# Editing a minibinder against a Streptomyces DUF1579 protein

The target was a DUF1579 domain-containing protein from Streptomyces.

Target sequence: MSTRTAGQRRRGTSLRTVGAAGLALGMTALLAGPSSAGTRDGNGGPDAASASKTAAHKSSTAAHKKPRGKLPPPPQMREMQRLLGSWKCVEVSPPPPNGIEKTVSYVKVKKAMGGHFSYSTISIEPGTIRARDVTGWNPVDRVYFRQYHDNWGTTSITTSPGWKDGHLVFTGEFIGVSEPDPDGEAEGAHMKLTDDYKWIGPGRFDVTSTVSLPGGGDYPHTAECHSID

Starting binder: MSEEEKKRDEKIKKLIMEKKEKVMEWLRKNAPKIKTPEEKEKAYEYINEQVAEMEEEVIKNAVGADVGNLLMKVIFKIHFRADREFNRK

Backbone model:
């Protein structure tokens, strides 16, 4: 009549479950090989300058003197401003098994497109991962969205309802890519991604990224992030 | 790291690679027969049991970081191969 059966294997944050970084910290380096992801190369775009003729027949009146056509950014984007700036993120969760190589990421987050979006550039070591993401507000579904992509072909599209109790949680799909087999085909999978940004205070947040494999298994990974300017 | 710890790590890496090959061979033989969601779930139960066995060996012998990195690559590769095989047809 003991309810403490052996075999109680904890999932999620278990020390036996080791995960990928949610900013793709380390996960892309573990999954993707050194193969080039560029399938398009040498595209010579037209020169461009394009013959955009000025529509000179349009004579403007004084009523046209004010700038037009810009909308103010969604006020919801103000809630993302605390993440602006430059950050160094260092893996701190001990992976079981003992001794997964820790990653370090450098992230720069800037306003873009008049404040309608935040753009991030990301460098991750080891693995020399270069990534970018874009965060914005979806006014139709009333969620923040984030689109991520990197130089190994990994992509993710996630959404978040916003900050709650000091946490900003993005959830969605993560398309993992691994190095090709010797017979030449790249492998990848649809995975679930949860990125949990925990705000500690000015200049400090933690990110816990959890990747869930198609067959099951959650792999959480935590990094501590500090402002570096 | 001591020479004894290095030898133990190399032994564990070999066991990980042997288990990987066992699971990959199992997938090659059995994937064509796995069609329904229930069959896929049972196949993933087998896969996850093999993964747990590898995890336990690494945790028990917990020495070098490169062993843990190898294990994670193997776990993800097995799952990616299984997902590809189960959805190829």
């Amino acid at each position: 009549m003991s309810t403490r059966t052996a075999g109680q294997r904890r999932r999620g944050t278990s020390l036996r479950t080791v995960g990928a970084a949610g900013l793709a910290l380390g996960m892309t380096a573990l999954l993707a090989g050194p193969s080039s992801a560029g399938t398009r190369d040498g595209n010579g775009g037209p020169d461009a300058a394009s013959a955009s003729k000025t529509a000179a027949h349009k004579s403007s009146t004084a009523a046209h003197k004010k700038p037009r056509g810009k909308l103010p950014p969604p006020p919801q984007m103000r809630e993302m401003q605390r993440l602006l700036g430059s950050w160094k993120c260092v893996e701190v969760s001990p992976p079981p098994p003992n001794g997964i190589e820790k990653t370090v990421s450098y992230v720069k987050v800037k306003k873009a497109m008049g404040g309608h979006f935040s753009y991030s550039t990301i460098s991750i070591e080891p693995g020399t991962i270069r990534a970018r993401d874009v965060t914005g507000w979806n006014p139709v579904d009333r969620v923040y969205f984030r689109q991520y992509h990197d130089n190994w072909g990994t992509t993710s599209i996630t959404t978040s309802p916003g900050w709650k109790d000091g946490h900003l949680v993005f959830t969605g799909e993560f398309i993992g890519v691994s190095e090709p087999d010797p017979d030449g085909e790249a492998e990848g999978a649809h995975m679930k991604l949860t990125d949990d940004y925990k705000w500690i205070g000015p200049g400090r947040f933690d990110v816990t990224s959890t990747v869930s494999l198609p067959g099951g298994g959650d792999y959480p990974h935590t990094a501590e992030c500090h402002s570096i300017d | 790291m001591s020479e004894e710890e290095k030898k133990r790590d190399e032994k564990i890496k070999k066991l990980i690679m042997e288990k990987k090959e066992k699971v990959m061979e199992w997938l090659r033989k059995n994937a064509p027969k796995i069609k329904t969601p229930e069959e896929k779930e049972k196949a993933y139960e087998y896969i996850n049991e093999q993964v747990a066995e590898m995890e336990e060996e690494v945790i028990k012998n917990a020495v070098g970081a490169d062993v843990g990195n190898l294990l994670m690559k193997v776990i993800f590769k097995i799952h990616f191969r299984a997902d590809r095989e189960f959805n190829r047809k």

All structures and binding effects described here were predicted by computation, and none was measured.

## 1. Positions 55 and 81

The first candidate changed the binder's E to I at position 55, in helix 2, and R to M at position 81, in helix 3. E55 had only grazed target R16 and Y219, while R81 formed salt bridges with target D181 and E187.

The pair was computed to be unfavorable, and the starting design remained the reference. In a shifted pose, I55 packed on target V18, but M81 hardly reached D181. Losing a positive charge beside the target's acidic residues probably cost more than the new hydrophobic contact returned.

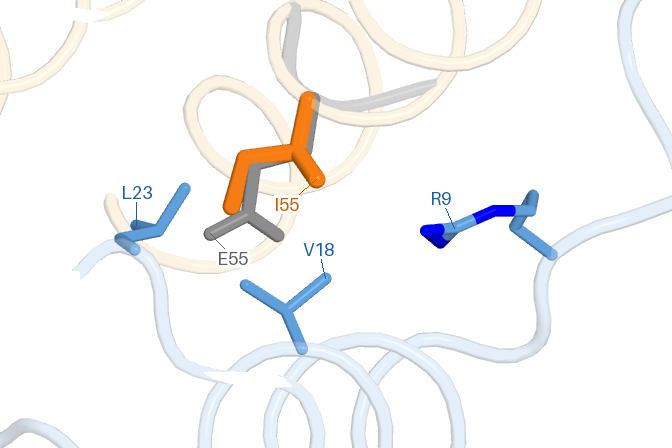
E to I at position 55 near target R9, V18 and L23, with the old binder laid onto the new pose and, as in all close-ups, the old side chain gray, the new one orange and target residues blue. In every panel, a dashed line is a polar contact in that particular model; some don't hold up in repeat predictions, and the text doesn't count them.

## 2. Positions 79 and 80

Two neighbors in helix 3 changed together: H to F at position 79 and F to I at position 80. H79 had rested on target L213 and G215, and F80 on G176 to S178, E187 to A189 and M191.

Predicted affinity increased, and this candidate became the reference. The pose shifted, with F79 extending its packing to target G216 and I80 keeping all of its predecessor's partners except G176. A nonpolar ring may lie well over the backbone that glycines leave exposed, though neither edit was tested alone.

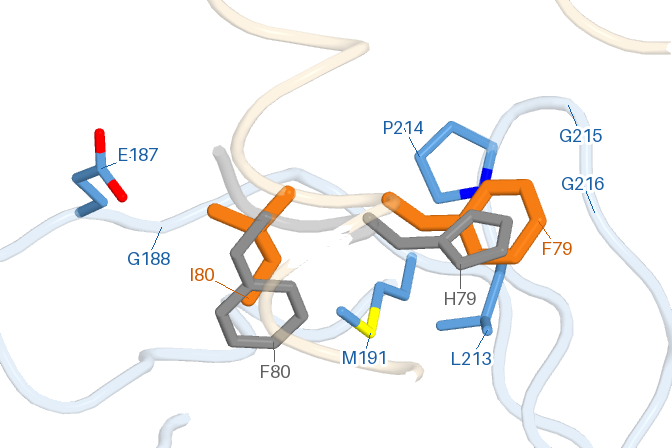
H to F at position 79 and F to I at position 80, with target E187, G188, M191 and L213 to G216.

## 3. Positions 73 and 79

Next came K to R at position 73 and F to L at position 79. In the reference, binder K73 made a salt bridge with target E179, and F79 covered L213, G215 and G216.

The modelled interaction got weaker, so both edits were dropped. R73 packed on target W152 instead of pairing with E179, and L79 no longer covered G215. Either the lost ion pair or the loss of a broad, flat side chain could have been responsible.

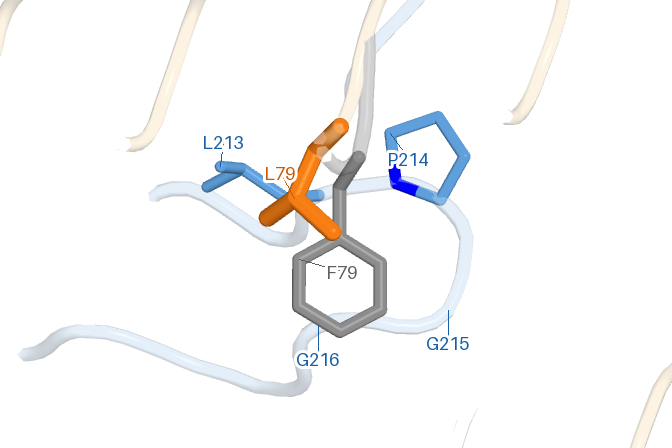
F to L at position 79, with target L213 to G216.

## 4. Positions 81 and 83

This candidate carried R to L at position 81 and D to E at position 83. Binder R81 had bridged target D181 and E187, and D83 had packed on A189 and P214.

The result was a predicted loss, leaving the reference unchanged. E83 kept the same partners, whereas L81 exchanged its salt bridges for packing on target E185 and A186. Binder K77 also lost its bridge to E187. Weaker charge pairing seemed the likeliest cause.

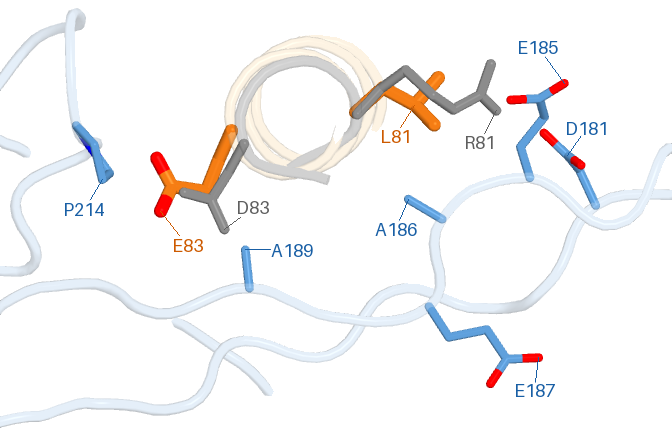
R to L at position 81 and D to E at position 83, with target D181, E185 to E187, A189 and P214.

## 5. Positions 58 and 83

The edits were V to K at position 58, in helix 2, and D to L at position 83. Binder V58 had brushed target N98, and D83 lay against A189 and P214.

Predicted affinity decreased sharply, and the candidate was discarded. The binder adopted a different pose, with K58 still at the fringe of N98 and L83 on target A189, M191 and L213. Leucine may have favored another arrangement against these nonpolar residues, but the contacts did not explain so large a loss.

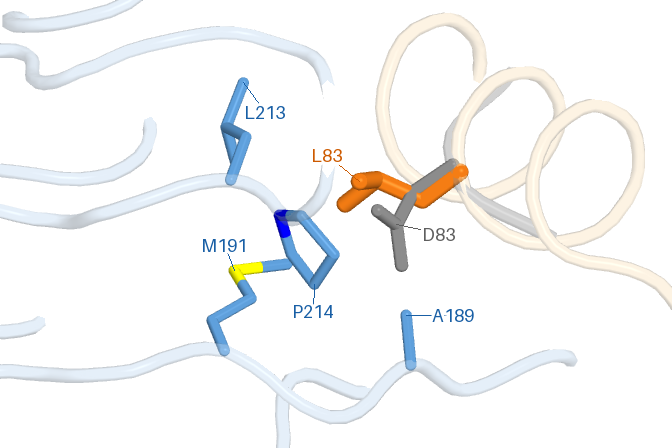
D to L at position 83, with target A189, M191, L213 and P214 and the old binder laid onto the new pose.

## 6. Positions 59 and 80

Here I to E at position 59 accompanied I to F at position 80. Binder I59, in helix 2, had packed on target L15, and I80 on the strand residues around G188 and M191.

These edits were predicted to impair binding severely and were not kept. No reliable pose emerged, so new contacts could not be assigned. Since the starting design had accommodated F80, suspicion fell on the charge introduced at a hydrophobic contact by E59, though that remained an inference.

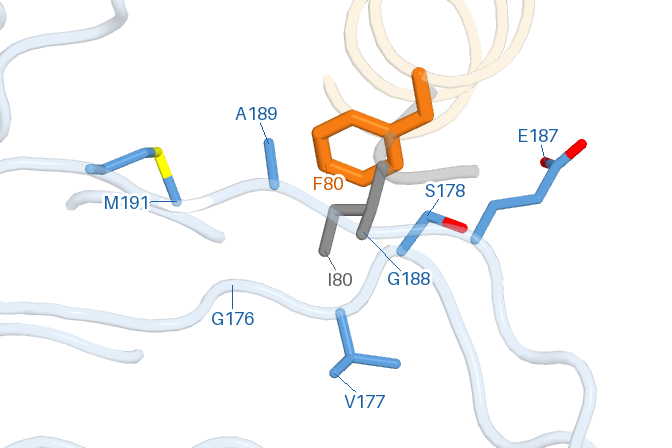
I to F at position 80, with target G176 to S178, E187 to A189 and M191.

## 7. Positions 71 and 81

Helix 3 received L to Y at position 71 and R to V at position 81. L71 had no consistent partner on the target, while R81 paired with target D181 and E187.

A large predicted loss followed, and the reference stood. Y71 found no steady partner either, and V81 only skimmed E187. As the pose shifted, binder E55 lost its hydrogen bond to target Y219. The missing salt bridges probably contributed, and valine's poor helix propensity or tyrosine's bulk may have added to the cost.

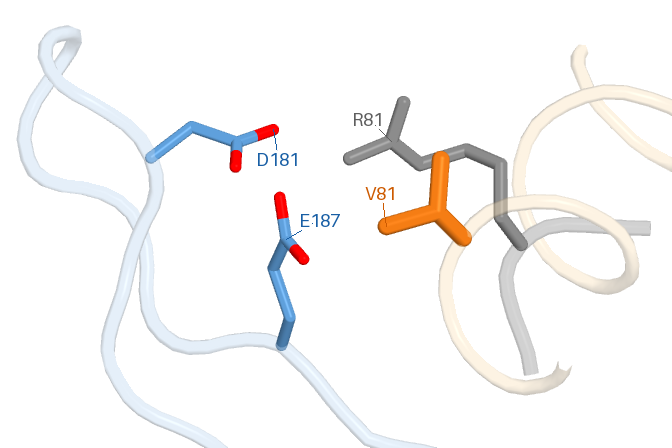
R to V at position 81, with target D181 and E187.

## 8. Positions 44 and 76

This candidate combined Y to F at position 44 with F to K at position 76. Binder Y44, in helix 2, had sat on target P214 and G215, and F76, in helix 3, on M191, V211 and L213.

The combination was computed to be unfavorable and was set aside. F44 preserved its contacts, but K76 left the hydrophobic cluster and hydrogen-bonded to the backbone of target V177. That polar contact was probably a poor substitute for aromatic packing.

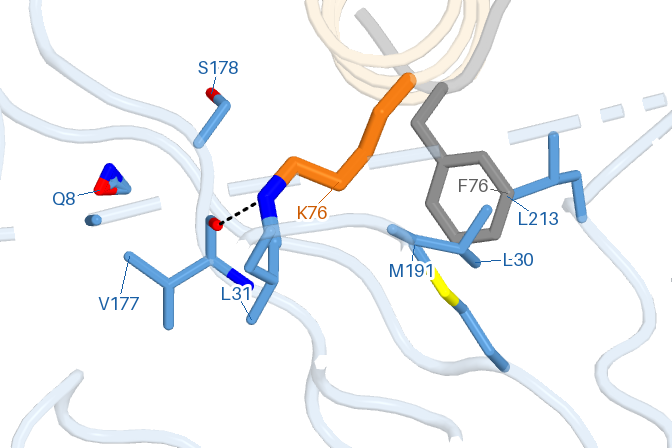
F to K at position 76, with target Q8, L30, L31, V177, S178, M191 and L213.

## 9. Positions 62 and 81

A to H at position 62, in the loop before helix 3, was paired with R to K at position 81. Binder A62 had lightly touched target P97, and R81 bridged D181 and E187.

The modelled interaction weakened, so the reference was retained. H62 merely grazed target N98. K81 bridged E187 but not D181, and binder K77 lost its own bridge to E187. Charge alone appeared insufficient, perhaps because arginine's broad guanidinium group spans neighboring carboxylates better than lysine's amine.

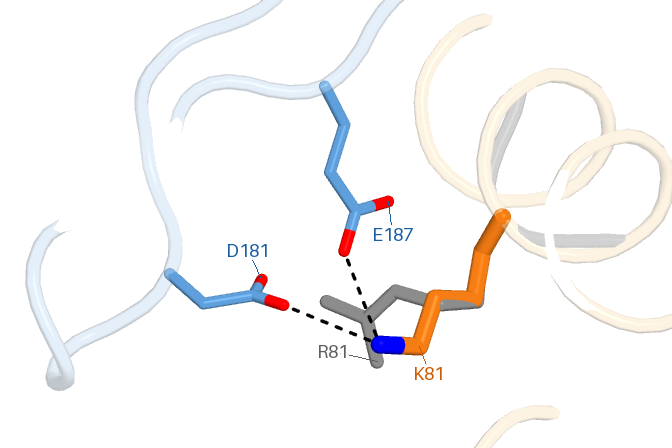
R to K at position 81, with target D181 and E187 and the old binder laid onto the new pose.

## 10. Positions 62 and 75

The binder's edits were A to M at position 62 and I to L at position 75. A62 had been at the edge of target P97, and I75 had packed on Y219.

Predicted affinity was essentially unchanged, and neither edit was carried forward. M62 packed on target N98, and L75 stayed on Y219. Elsewhere, the shifted binder gained contacts with target P126, W152 and F174 and lost others with V211 and A189, changes that may have offset one another.

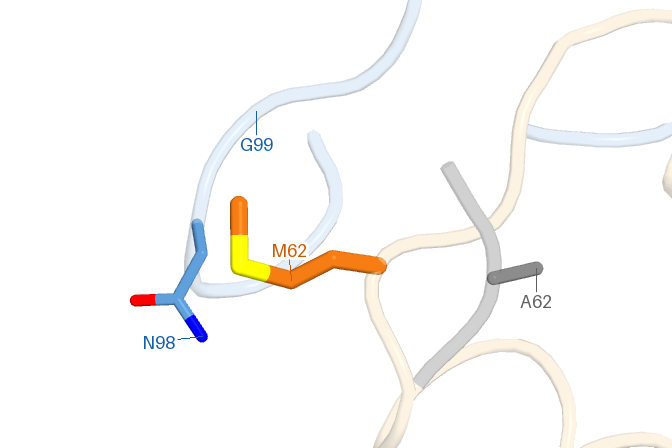
A to M at position 62, with target N98 and G99 and the old binder laid onto the new pose.

## 11. Positions 51 and 80

Two binder side chains were shortened: V to A at position 51 and I to A at position 80. V51 had just reached target Y219, whereas I80 packed broadly on V177, S178, E187 to A189 and M191.

This was predicted to impair binding, and the candidate was dropped. A51 had no steady contact, and A80 only brushed E187 to A189. Binder F76 moved onto target G176 and V177, but apparently could not make up for the missing bulk at position 80.

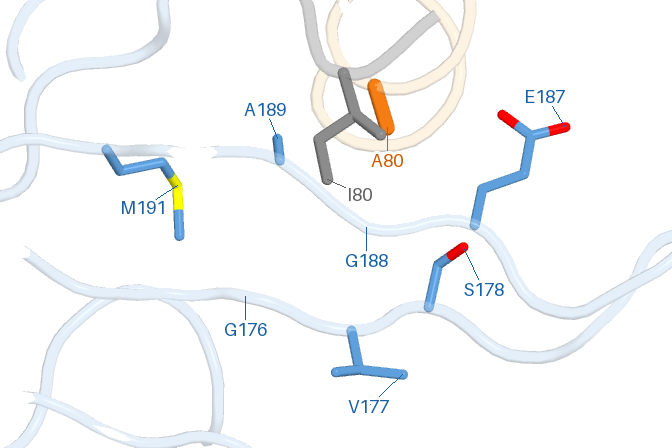
I to A at position 80, with target G176 to S178, E187 to A189 and M191.

## 12. Positions 66 and 79

In helix 3, D to S at position 66 came with F to T at position 79. D66 had no lasting target contact, and F79 lay across target L213, G215 and G216.

Predicted affinity decreased, and the reference stayed in place. S66 likewise had no steady partner, while T79 packed on L213 and P214 and left both glycines. As with leucine earlier, the result suggested that this flat surface preferred a phenyl ring.

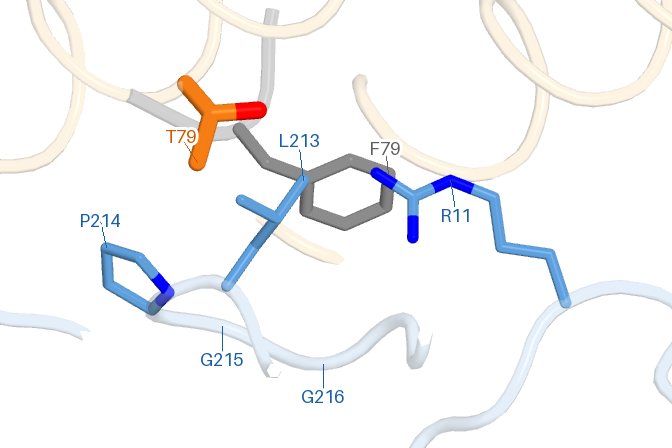
F to T at position 79, with target R11 and L213 to G216.

## 13. Positions 69 and 84

This candidate introduced N to L at position 69 and R to H at position 84, both in helix 3. N69 had made a backbone-to-backbone hydrogen bond with target G99, and R84 a salt bridge with E187.

The modelled interaction got stronger, making this the new reference. The pose shifted so that binder L69 and K73 packed on target W152, A65 on P126 and M72 on L25, while H84 had no steady contact. Nonpolar packing around the tryptophan plausibly outweighed the lost salt bridge, although the two edits were never separated.

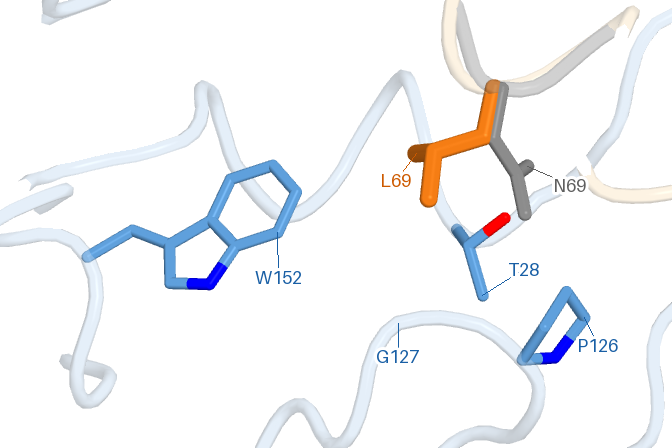
N to L at position 69, with target T28, P126, G127 and W152 and the old binder laid onto the new pose.

## 14. Positions 5 and 73

Two charges were reversed, by E to K at position 5, in helix 1, and K to E at position 73. Binder E5 had grazed target I100, and K73 had packed on W152.

The pair brought a predicted loss and was not adopted. K5 formed a salt bridge with target E101, and E73 stayed on W152, but binder L69 lost its contact with that tryptophan. A carboxylate may also have been poorly suited to an aromatic ring and the nearby target E179.

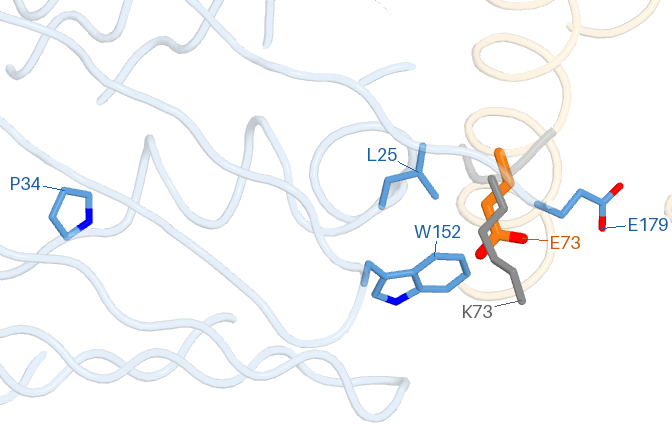
K to E at position 73, with target L25, P34, W152 and E179.

## 15. Positions 55 and 75

E to A at position 55 was joined by I to F at position 75. Both old binder residues had engaged target Y219, E55 through a hydrogen bond and I75 through packing.

These edits were computed to be unfavorable, and the reference held. A55 packed on target V18 and F75 on L23 and L213, while binder M72 also left Y219 as the pose shifted. The new hydrophobic contacts seemingly did not repay the loss of those around the tyrosine.

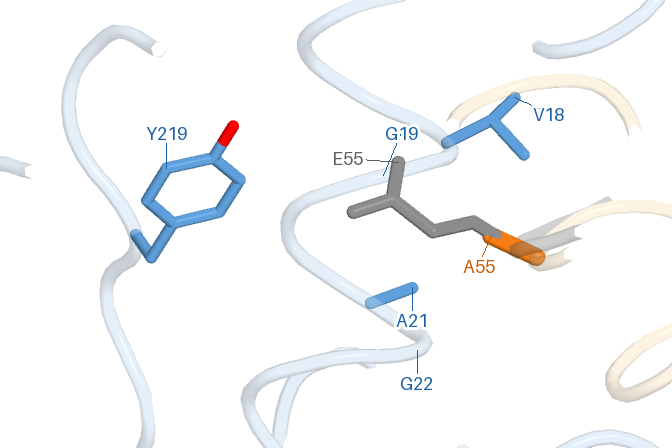
E to A at position 55, with target V18, G19, A21, G22 and Y219.

## 16. Positions 1 and 66

The binder was given M to R at position 1 and D to I at position 66. M1 had made glancing contact with target E101, as had D66 with P126.

The modelled interaction was about as strong as before, so the reference was kept. R1 only brushed target G99 and E101, and I66 packed on P126. These contacts were probably too peripheral to matter much.

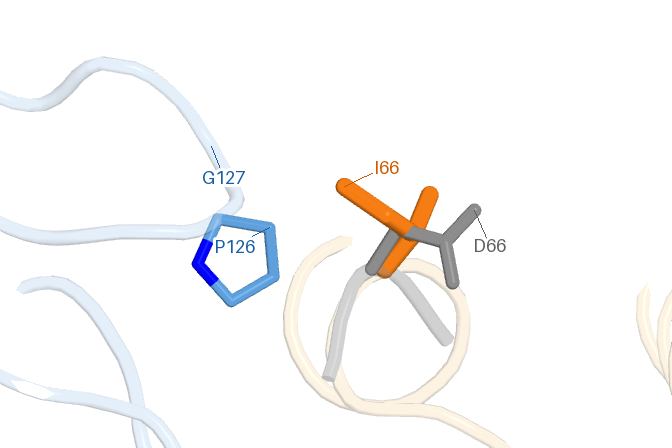
D to I at position 66, with target P126 and G127.

## What the predictions favored

The best design was candidate 13, which carried N to L at position 69, H to F at position 79, F to I at position 80 and R to H at position 84. Its interface was modelled with confidence, and its predicted binding was far stronger than the starting design's.

Final binder: MSEEEKKRDEKIKKLIMEKKEKVMEWLRKNAPKIKTPEEKEKAYEYINEQVAEMEEEVIKNAVGADVGLLLMKVIFKIFIRADHEFNRK

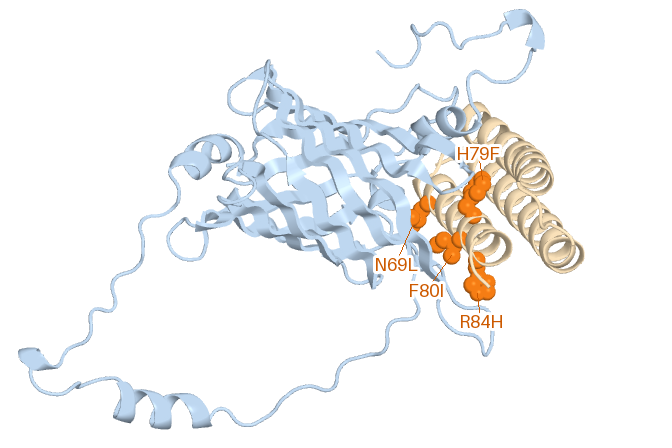
The whole final complex, with the target pale blue, the binder pale orange and side chains that differ from the start as orange spheres.

Because edits came in pairs, preferences at single positions were inferences. The predictions favored a binder whose helix 3 presented a largely nonpolar face: aromatic F76 on target F174, M191 and L213, flat F79 over L213, G215 and G216, and a substantial hydrophobic residue such as I80 against the strands around G188. Binder L69 and K73 covered target W152, while M72 and I75 packed on target Y219. From helix 2, E55 hydrogen-bonded to that tyrosine, and Y44 and N48 engaged target G215.

Beside this face, the predictions favored positive charge toward target D181 and E187, supplied by binder K77 and especially R81. Every candidate that replaced R81 had weaker predicted binding, even with lysine, whereas the salt bridge from position 84 could be given up. The predictions argued against shrinking binder positions 79 or 80, placing charges at 59 or 76, making 73 acidic or 83 a leucine, and trading the contacts with target Y219 for packing elsewhere.